# Designing a nanobody against a Peptoniphilaceae antitoxin

The surface this nanobody covers is mostly helical, with nonpolar side chains set among charged and polar ones. It belongs to a ribbon-helix-helix domain protein from Peptoniphilaceae, the antitoxin component of a toxin-antitoxin system.

Target sequence: MDKEKTIDIIAKDMSISKEDAQRMYENIGSFSDILKKAVVGYFNGERKNYSYKGVSIKDIMEKENASYLNAIFSMDLLMKNPEILQFYDKFTFKKDRVIGKND

Starting nanobody: QVQLQESGGGLVQAGGSLRLSCKASGISSKIYIATWYRQAPGKERELVALITPSGRGHTVDSVKGRFTISRDNVQNTVYLEMNNLKPEDTAVYYCNAYDRAGSDQYWGQGTQVTVSS

Every structure and binding outcome here comes from a computer prediction, and none is measured. Numbering is sequential along each chain, rather than by an antibody scheme.

At the start, the nanobody's CDR1 loop meets target Ser74 and Leu77, CDR2 meets Lys63, Glu64, Ile84 and Phe87, and CDR3 meets Arg23, Leu77 and Asn81. Its framework touches target Glu83 and Phe87. Each variant is built on and compared with the working design, the best so far. Substituted residues are always the nanobody's, and the partners they touch are the target's.

## Ser54Arg/Gly57Thr

In CDR2, Ser54 grazes target Glu64 and Gly57 has no lasting partner. What do arginine and threonine do here?

Result: The variant is about level by the score and is not kept. Arg54 lies against Glu64 and Asn65, while Thr57 stays unengaged. The nanobody moves and its Val60 leaves target Phe87, which may offset the gain.

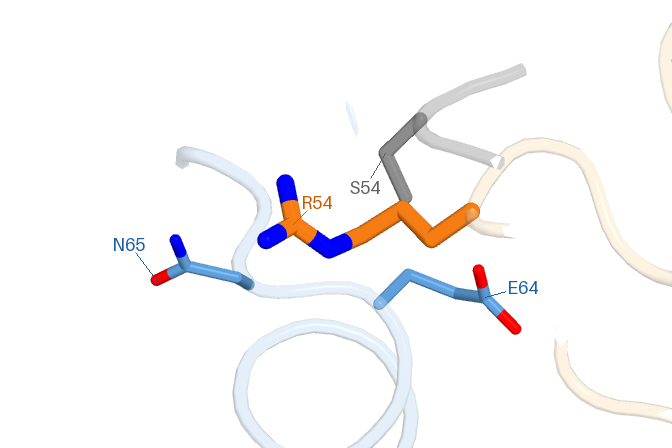
Ser54Arg beside target Glu64 and Asn65, with the old side chain gray, the new one orange and target residues blue, as in all close-ups. In every panel, a dashed line is a polar contact in that particular model; some don't hold up in repeat predictions, and the text doesn't count them.

## Leu50Arg/Pro53Asn

Leu50 rests on target Ile84 and Phe87, and Pro53 brushes Glu64. How does a more polar CDR2 fare?

Result: Predicted affinity hardly changes, so the starting design stays. Arg50 keeps Phe87, forms a salt bridge with Glu64 and hydrogen-bonds to Tyr88; Asn53 finds no partner. The nanobody settles differently, and its Tyr32 and Thr52 lose their hydrogen bonds, an apparently even trade.

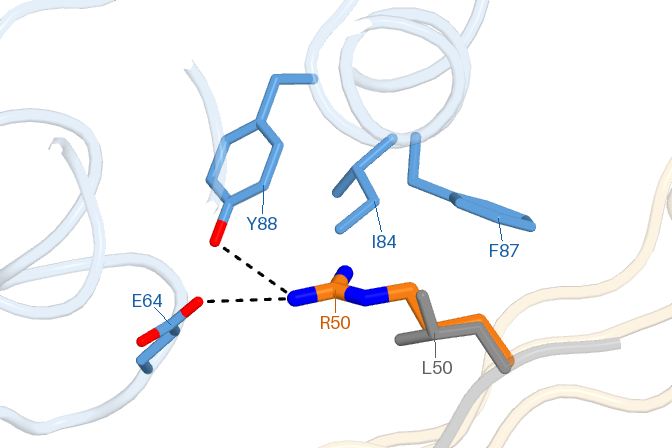
Leu50Arg with target Glu64, Ile84, Phe87 and Tyr88.

## Lys30Glu/Leu50Met

Lys30 in CDR1 has no regular partner, while Leu50 covers target Ile84 and Phe87. What follows from a charge reversal and a more flexible side chain?

Result: The modelled interface holds about steady, and neither substitution is retained. Glu30 is also unengaged, and Met50 covers the same nonpolar pair, probably doing leucine's job.

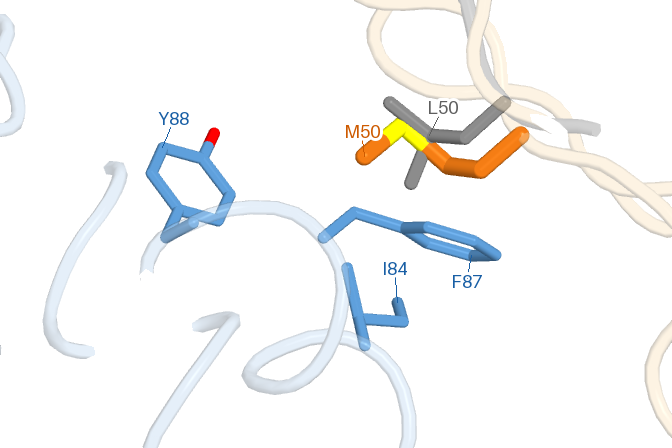
Leu50Met with target Ile84, Phe87 and Tyr88.

## Thr52Met/Gly57Arg

Thr52 hydrogen-bonds to target Glu64, and Gly57 is free of the target. What happens with longer side chains at both CDR2 sites?

Result: The score is much the same, leaving the working design unchanged. Met52 cannot keep the hydrogen bond but leans on Glu64 and Tyr88, which may compensate. Arg57 only skims target Asn102.

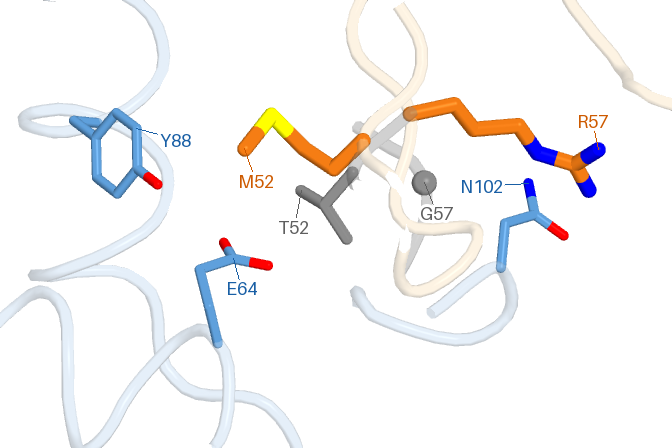
Thr52Met/Gly57Arg with target Glu64, Tyr88 and Asn102.

## Arg56Met/Arg100Glu

Arg56 in CDR2 hydrogen-bonds to the backbone of target Lys63, and Arg100 in CDR3 lightly touches Met14, Met24 and Asn70. What is the effect of replacing both arginines?

Result: The pair is expected to reduce affinity and is dropped. The nanobody cannot be placed reliably, so its new contacts are unknown. Methionine cannot donate the side-chain hydrogen bond, and glutamate may sit poorly near the target's methionines.

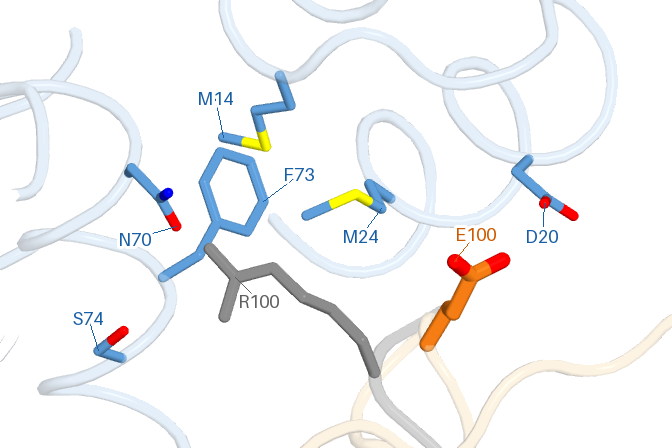
Arg100Glu, laid onto the earlier design's pose, near target Met14, Met24, Asn70 and Phe73.

## Ser54Asp/Arg100Phe

Ser54 grazes target Glu64, and Arg100 has only its faint contacts with Met14, Met24 and Asn70. How do an acid and an aromatic ring compare?

Result: This variant is far superior by the score and becomes the working design. Asp54 hydrogen-bonds to Asn65. Phe100 lies against Ser74 and Leu77, and its backbone bonds to Asn27. Nanobody Ile31 also reaches target Ile16, although Tyr32 and Tyr37 lose hydrogen bonds to the target. The ring plausibly suits this largely nonpolar patch better than a charge, but the two substitutions share the credit.

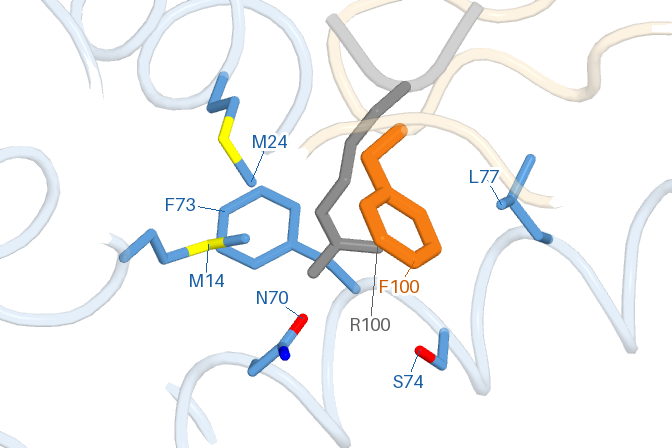
Arg100Phe among target Met14, Met24, Phe73, Ser74 and Leu77.

## Lys30Tyr/Ile31Asp

In CDR1, Lys30 now touches target Ser15 and Ile16, and Ile31 touches Ile16 and Asp20. What do tyrosine and aspartate make of this site?

Result: The modelled interface deteriorates sharply, and the variant is discarded. Neither new residue holds the target, and the nanobody changes position. Aspartate probably suits neither the nonpolar Ile16 nor the like-charged Asp20, though Tyr30 may contribute too.

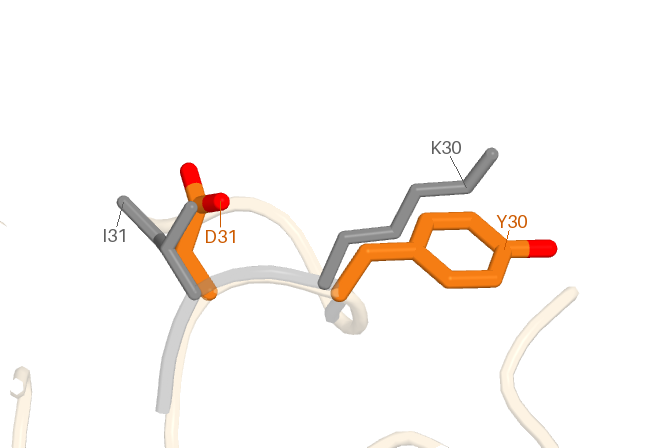
Lys30Tyr/Ile31Asp, with the old binder laid onto the new pose and no target residue near enough to draw.

## Ser28Glu/Phe100Trp

Ser28 in CDR1 brushes target Ile16 and Asp20, while Phe100 sits against Ser74 and Leu77. What comes of an added acid and a larger ring?

Result: The change is expected to reduce affinity greatly and is not kept. No dependable binding arrangement emerges. Tryptophan may be too bulky for the site, or Glu28 may repel Asp20.

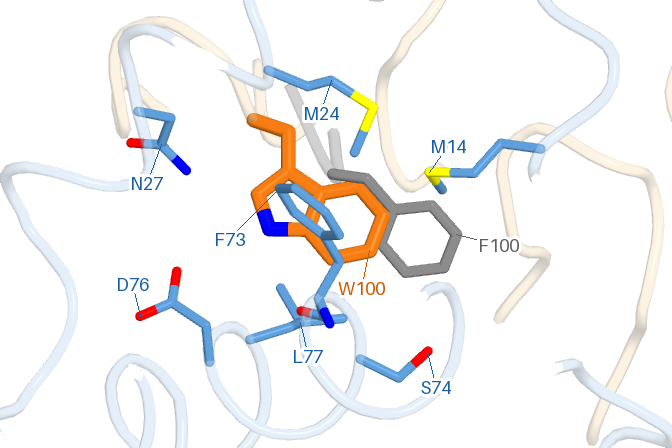
Phe100Trp with target Met14, Met24, Phe73, Ser74 and Leu77.

## Leu50Val/Tyr98Gln

Leu50 covers target Ile84 and Phe87. Tyr98 in CDR3 spans Leu77, Asn81 and Ile84 and hydrogen-bonds to Glu83. How do smaller side chains perform?

Result: They are inferior by the score, so the working design stands. The nanobody reorients, with Val50 keeping both partners but Gln98 keeping only Leu77. Loss of the broad ring and its hydroxyl is the likelier cause.

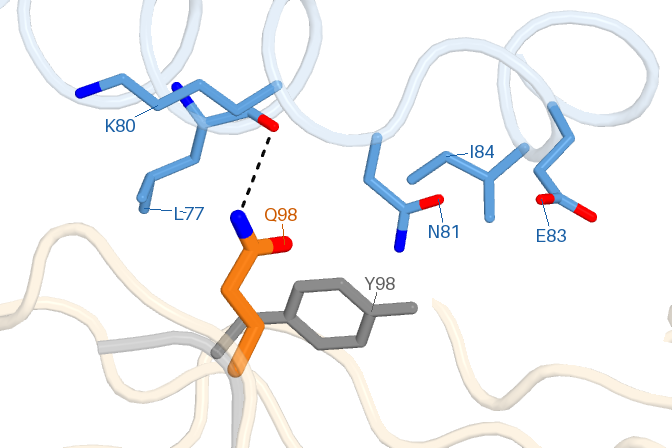
Tyr98Gln with target Leu77, Asn81, Glu83 and Ile84.

## Asp54Gly/Asp99Gly

Asp54 hydrogen-bonds to target Asn65, and Asp99 in CDR3 forms a salt bridge with Arg23. What happens with glycine at both?

Result: The modelled interface deteriorates badly, and both aspartates stay. Neither glycine engages the target, the nanobody slides, and its Phe100 loses the backbone bond to target Asn27. Removing two polar anchors, and perhaps loosening both loops, could explain this.

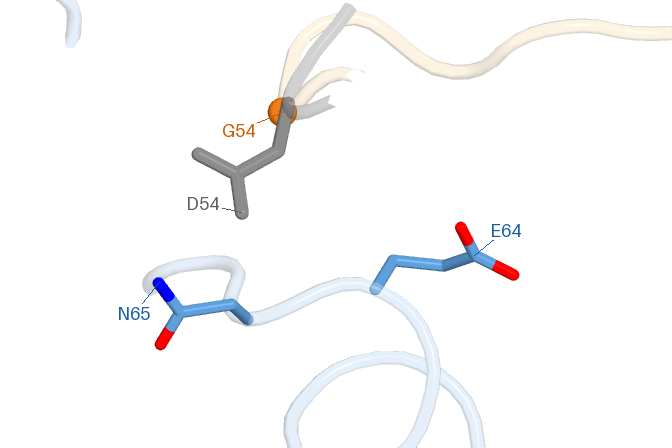
Asp54Gly beside target Glu64 and Asn65.

## Asp99Ile/Ala101Val

Asp99 pairs with the charge of target Arg23, and Ala101 rests against the same residue. How does a more hydrophobic CDR3 behave?

Result: It is expected to reduce affinity and is set aside. Val101 touches Asp20 and Arg23, but Ile99 has no partner and the nanobody sits differently. The extra nonpolar contact apparently cannot replace the salt bridge.

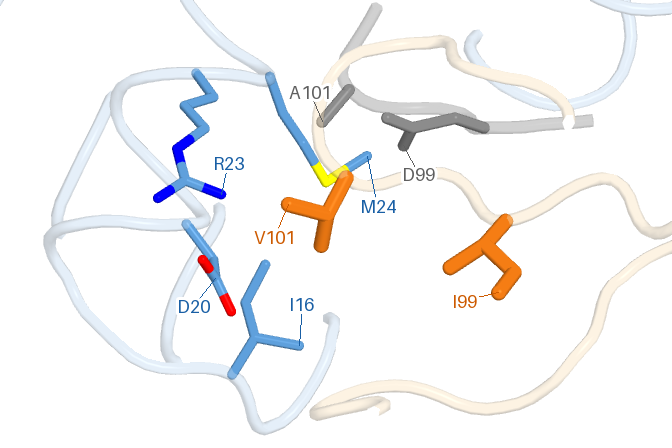
Asp99Ile/Ala101Val with target Ile16, Asp20, Arg23 and Met24.

## Lys30Arg/Ile33Met

Lys30 lies along target Ser15 and Ile16, and Ile33 skims Glu64, Leu77 and Tyr88. What do two conservative CDR1 substitutions do?

Result: By the score the variant is inferior, and it goes no further. Met33 settles on Leu77, but Arg30 only grazes Met14, and nanobody Ile31 loses target Ile16. A looser hold on the target's Ile16 loop may be responsible.

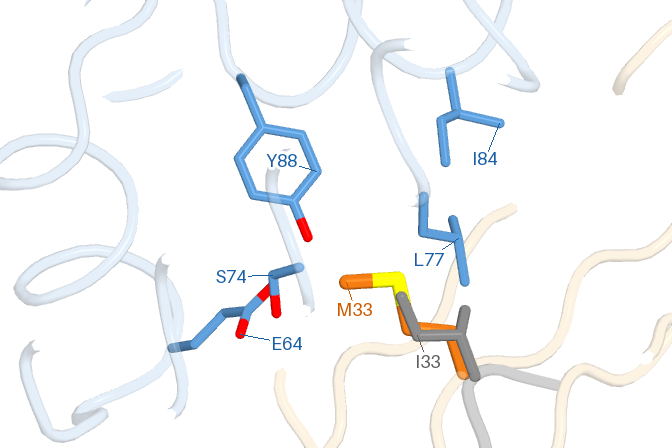
Ile33Met with target Glu64, Ser74, Leu77 and Tyr88.

## Ala101Ile/Tyr106Phe

Ala101 rests on target Arg23, which Tyr106 just reaches. What if CDR3 gains bulk at one site and sheds a hydroxyl at the other?

Result: The modelled interface deteriorates markedly, and the pair is rejected. Ile101 touches Asp20, Arg23 and Met24, Phe106 touches nothing consistently, and nanobody Asp54 loses its bond to target Asn65. Crowding at 101 is possible, but the contacts do not explain so large a drop.

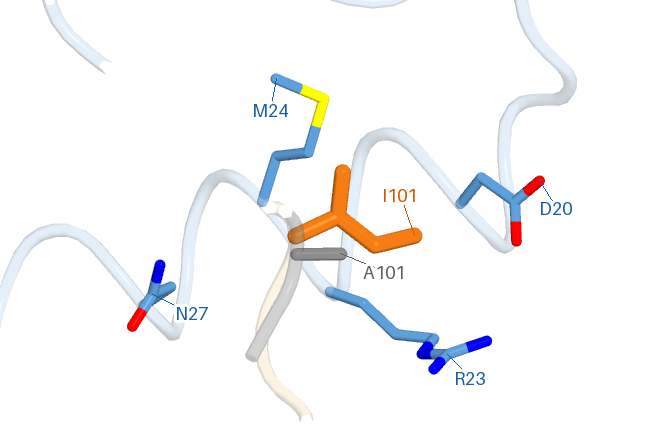
Ala101Ile with target Asp20, Arg23, Met24 and Asn27.

## Thr52Asn/Tyr98Asp

Thr52 leans on target Glu64, while Tyr98 covers Leu77, Asn81 and Ile84 and bonds to Glu83. How do asparagine and aspartate serve instead?

Result: The variant is far inferior by the score and is abandoned. Its placement is too uncertain to read. Asp98 removes the ring and would bring a negative charge near Glu83, a plausible cause, though Asn52 is not tested alone.

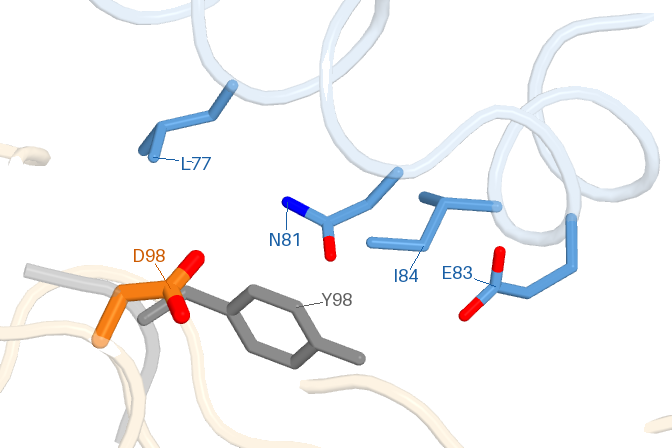
Tyr98Asp with target Leu77, Asn81, Glu83 and Ile84.

## Asp54Arg/Arg56Lys

Asp54 hydrogen-bonds to target Asn65, and Arg56 now bonds to the backbone of Glu62. What does a more positive CDR2 bring?

Result: It is expected to enhance affinity, and this variant becomes the working design. Arg54 lies against Asn65, and Lys56 lightly touches target Lys63 and Asp103. These contacts do not explain the gain. Replacing an acid with a base near Glu64 may help, although Arg54 gave no clear benefit in its earlier pairing with Thr57.

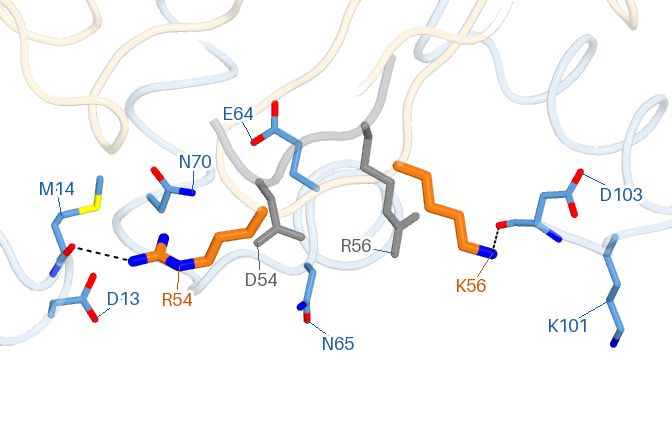
Asp54Arg/Arg56Lys with target Glu64, Asn65 and Asp103.

## Phe100Val/Ala101His

Phe100 lies against target Ser74 and Leu77, and Ala101 against Arg23 and Met24. What happens when the first shrinks and the second grows?

Result: The modelled interface deteriorates severely, so neither is kept. The prediction settles on no trustworthy position. Valine may underfill the ring's site, and histidine may crowd the target helix, in line with the other enlargements of Ala101.

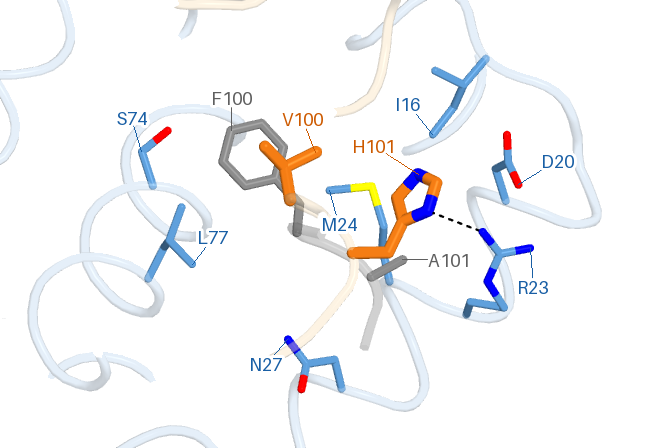
Phe100Val/Ala101His with target Arg23, Met24, Ser74 and Leu77.

## Gly102Ser/Ser103Val

In CDR3, Gly102 brushes target Arg23 and Asn27, and Ser103 hydrogen-bonds to Asn27 and Lys80. How do serine and valine fare?

Result: The variant is superior by the score and takes over as the working design. The Ser102 backbone bonds to Asn27. Val103 nestles against Phe31, Leu35 and Phe73, and its backbone bonds to Lys80. The nanobody adjusts its position, its Ser28 bonding to target Asp20 while its Lys30 lets go. Burying valine in a nonpolar cluster is a likely benefit, though Ser102 may also help.

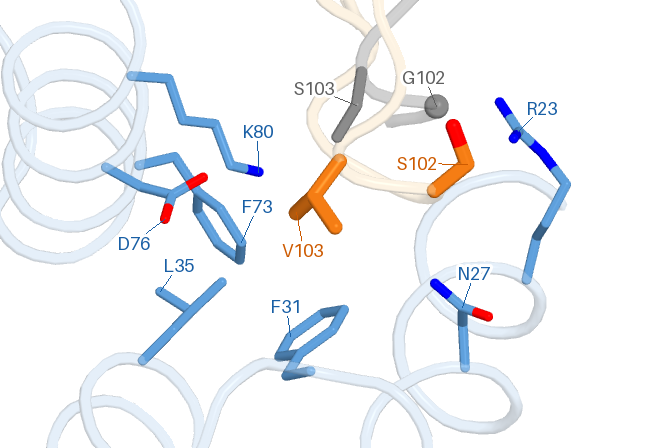
Gly102Ser/Ser103Val with target Asn27, Phe31, Leu35, Phe73 and Lys80.

## Ile31Leu/Lys56Arg

Ile31 touches target Ile16 and Asp20, and Lys56 now rests on Glu64. What do their close chemical relatives do?

Result: Expected affinity is essentially unchanged, and the working design stays. Leu31 touches Met14 and Ile16, while Arg56 keeps Glu64 and bonds to the Lys63 backbone. Both sites seem to tolerate similar chemistry.

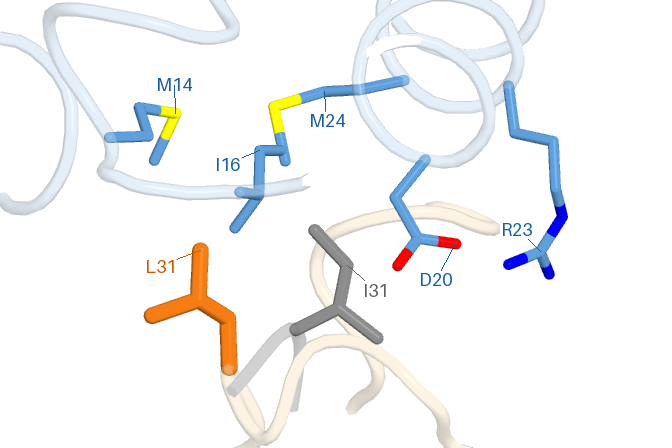
Ile31Leu with target Met14, Ile16 and Asp20.

## The final design and what the target wants

The best design carries Ser54Arg/Arg56Lys/Arg100Phe/Gly102Ser/Ser103Val. It is far superior to the start by the score, and its interface is predicted with confidence.

Final nanobody: QVQLQESGGGLVQAGGSLRLSCKASGISSKIYIATWYRQAPGKERELVALITPRGKGHTVDSVKGRFTISRDNVQNTVYLEMNNLKPEDTAVYYCNAYDFASVDQYWGQGTQVTVSS

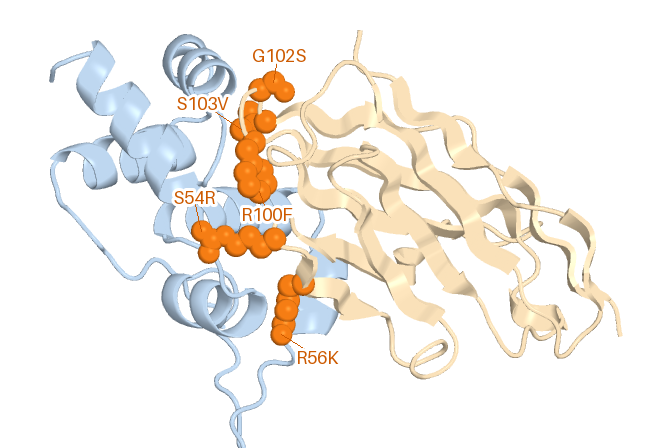
The whole final complex, with the target pale blue, the nanobody pale orange and side chains that differ from the start as orange spheres.

Because substitutions came in pairs, preferences at single positions are inferences. The predictions favor a CDR3 that fills the target's nonpolar patches. In the final model, nanobody Phe100 meets target Met14, Asn70 and Phe73, Val103 meets Phe31, Leu35 and Phe73, and Tyr98 covers Phe73 and Leu77 while bonding to Asp76. Between them, the predictions favor an acid at 99 for target Arg23 and a small residue at 101.

Around this core, they favor nonpolar side chains at nanobody 31, facing target Ile16, and at 47, 50 and 60, around target Phe87, although 50 also tolerates arginine in the starting design. Basic residues at nanobody 54 and 56 appear to suit the loop beside target Glu64.

The predictions argue against losing the ring at nanobody 98, removing the charge at 99, enlarging 101, putting an acid at 31, or replacing Phe100 with a much larger or smaller side chain.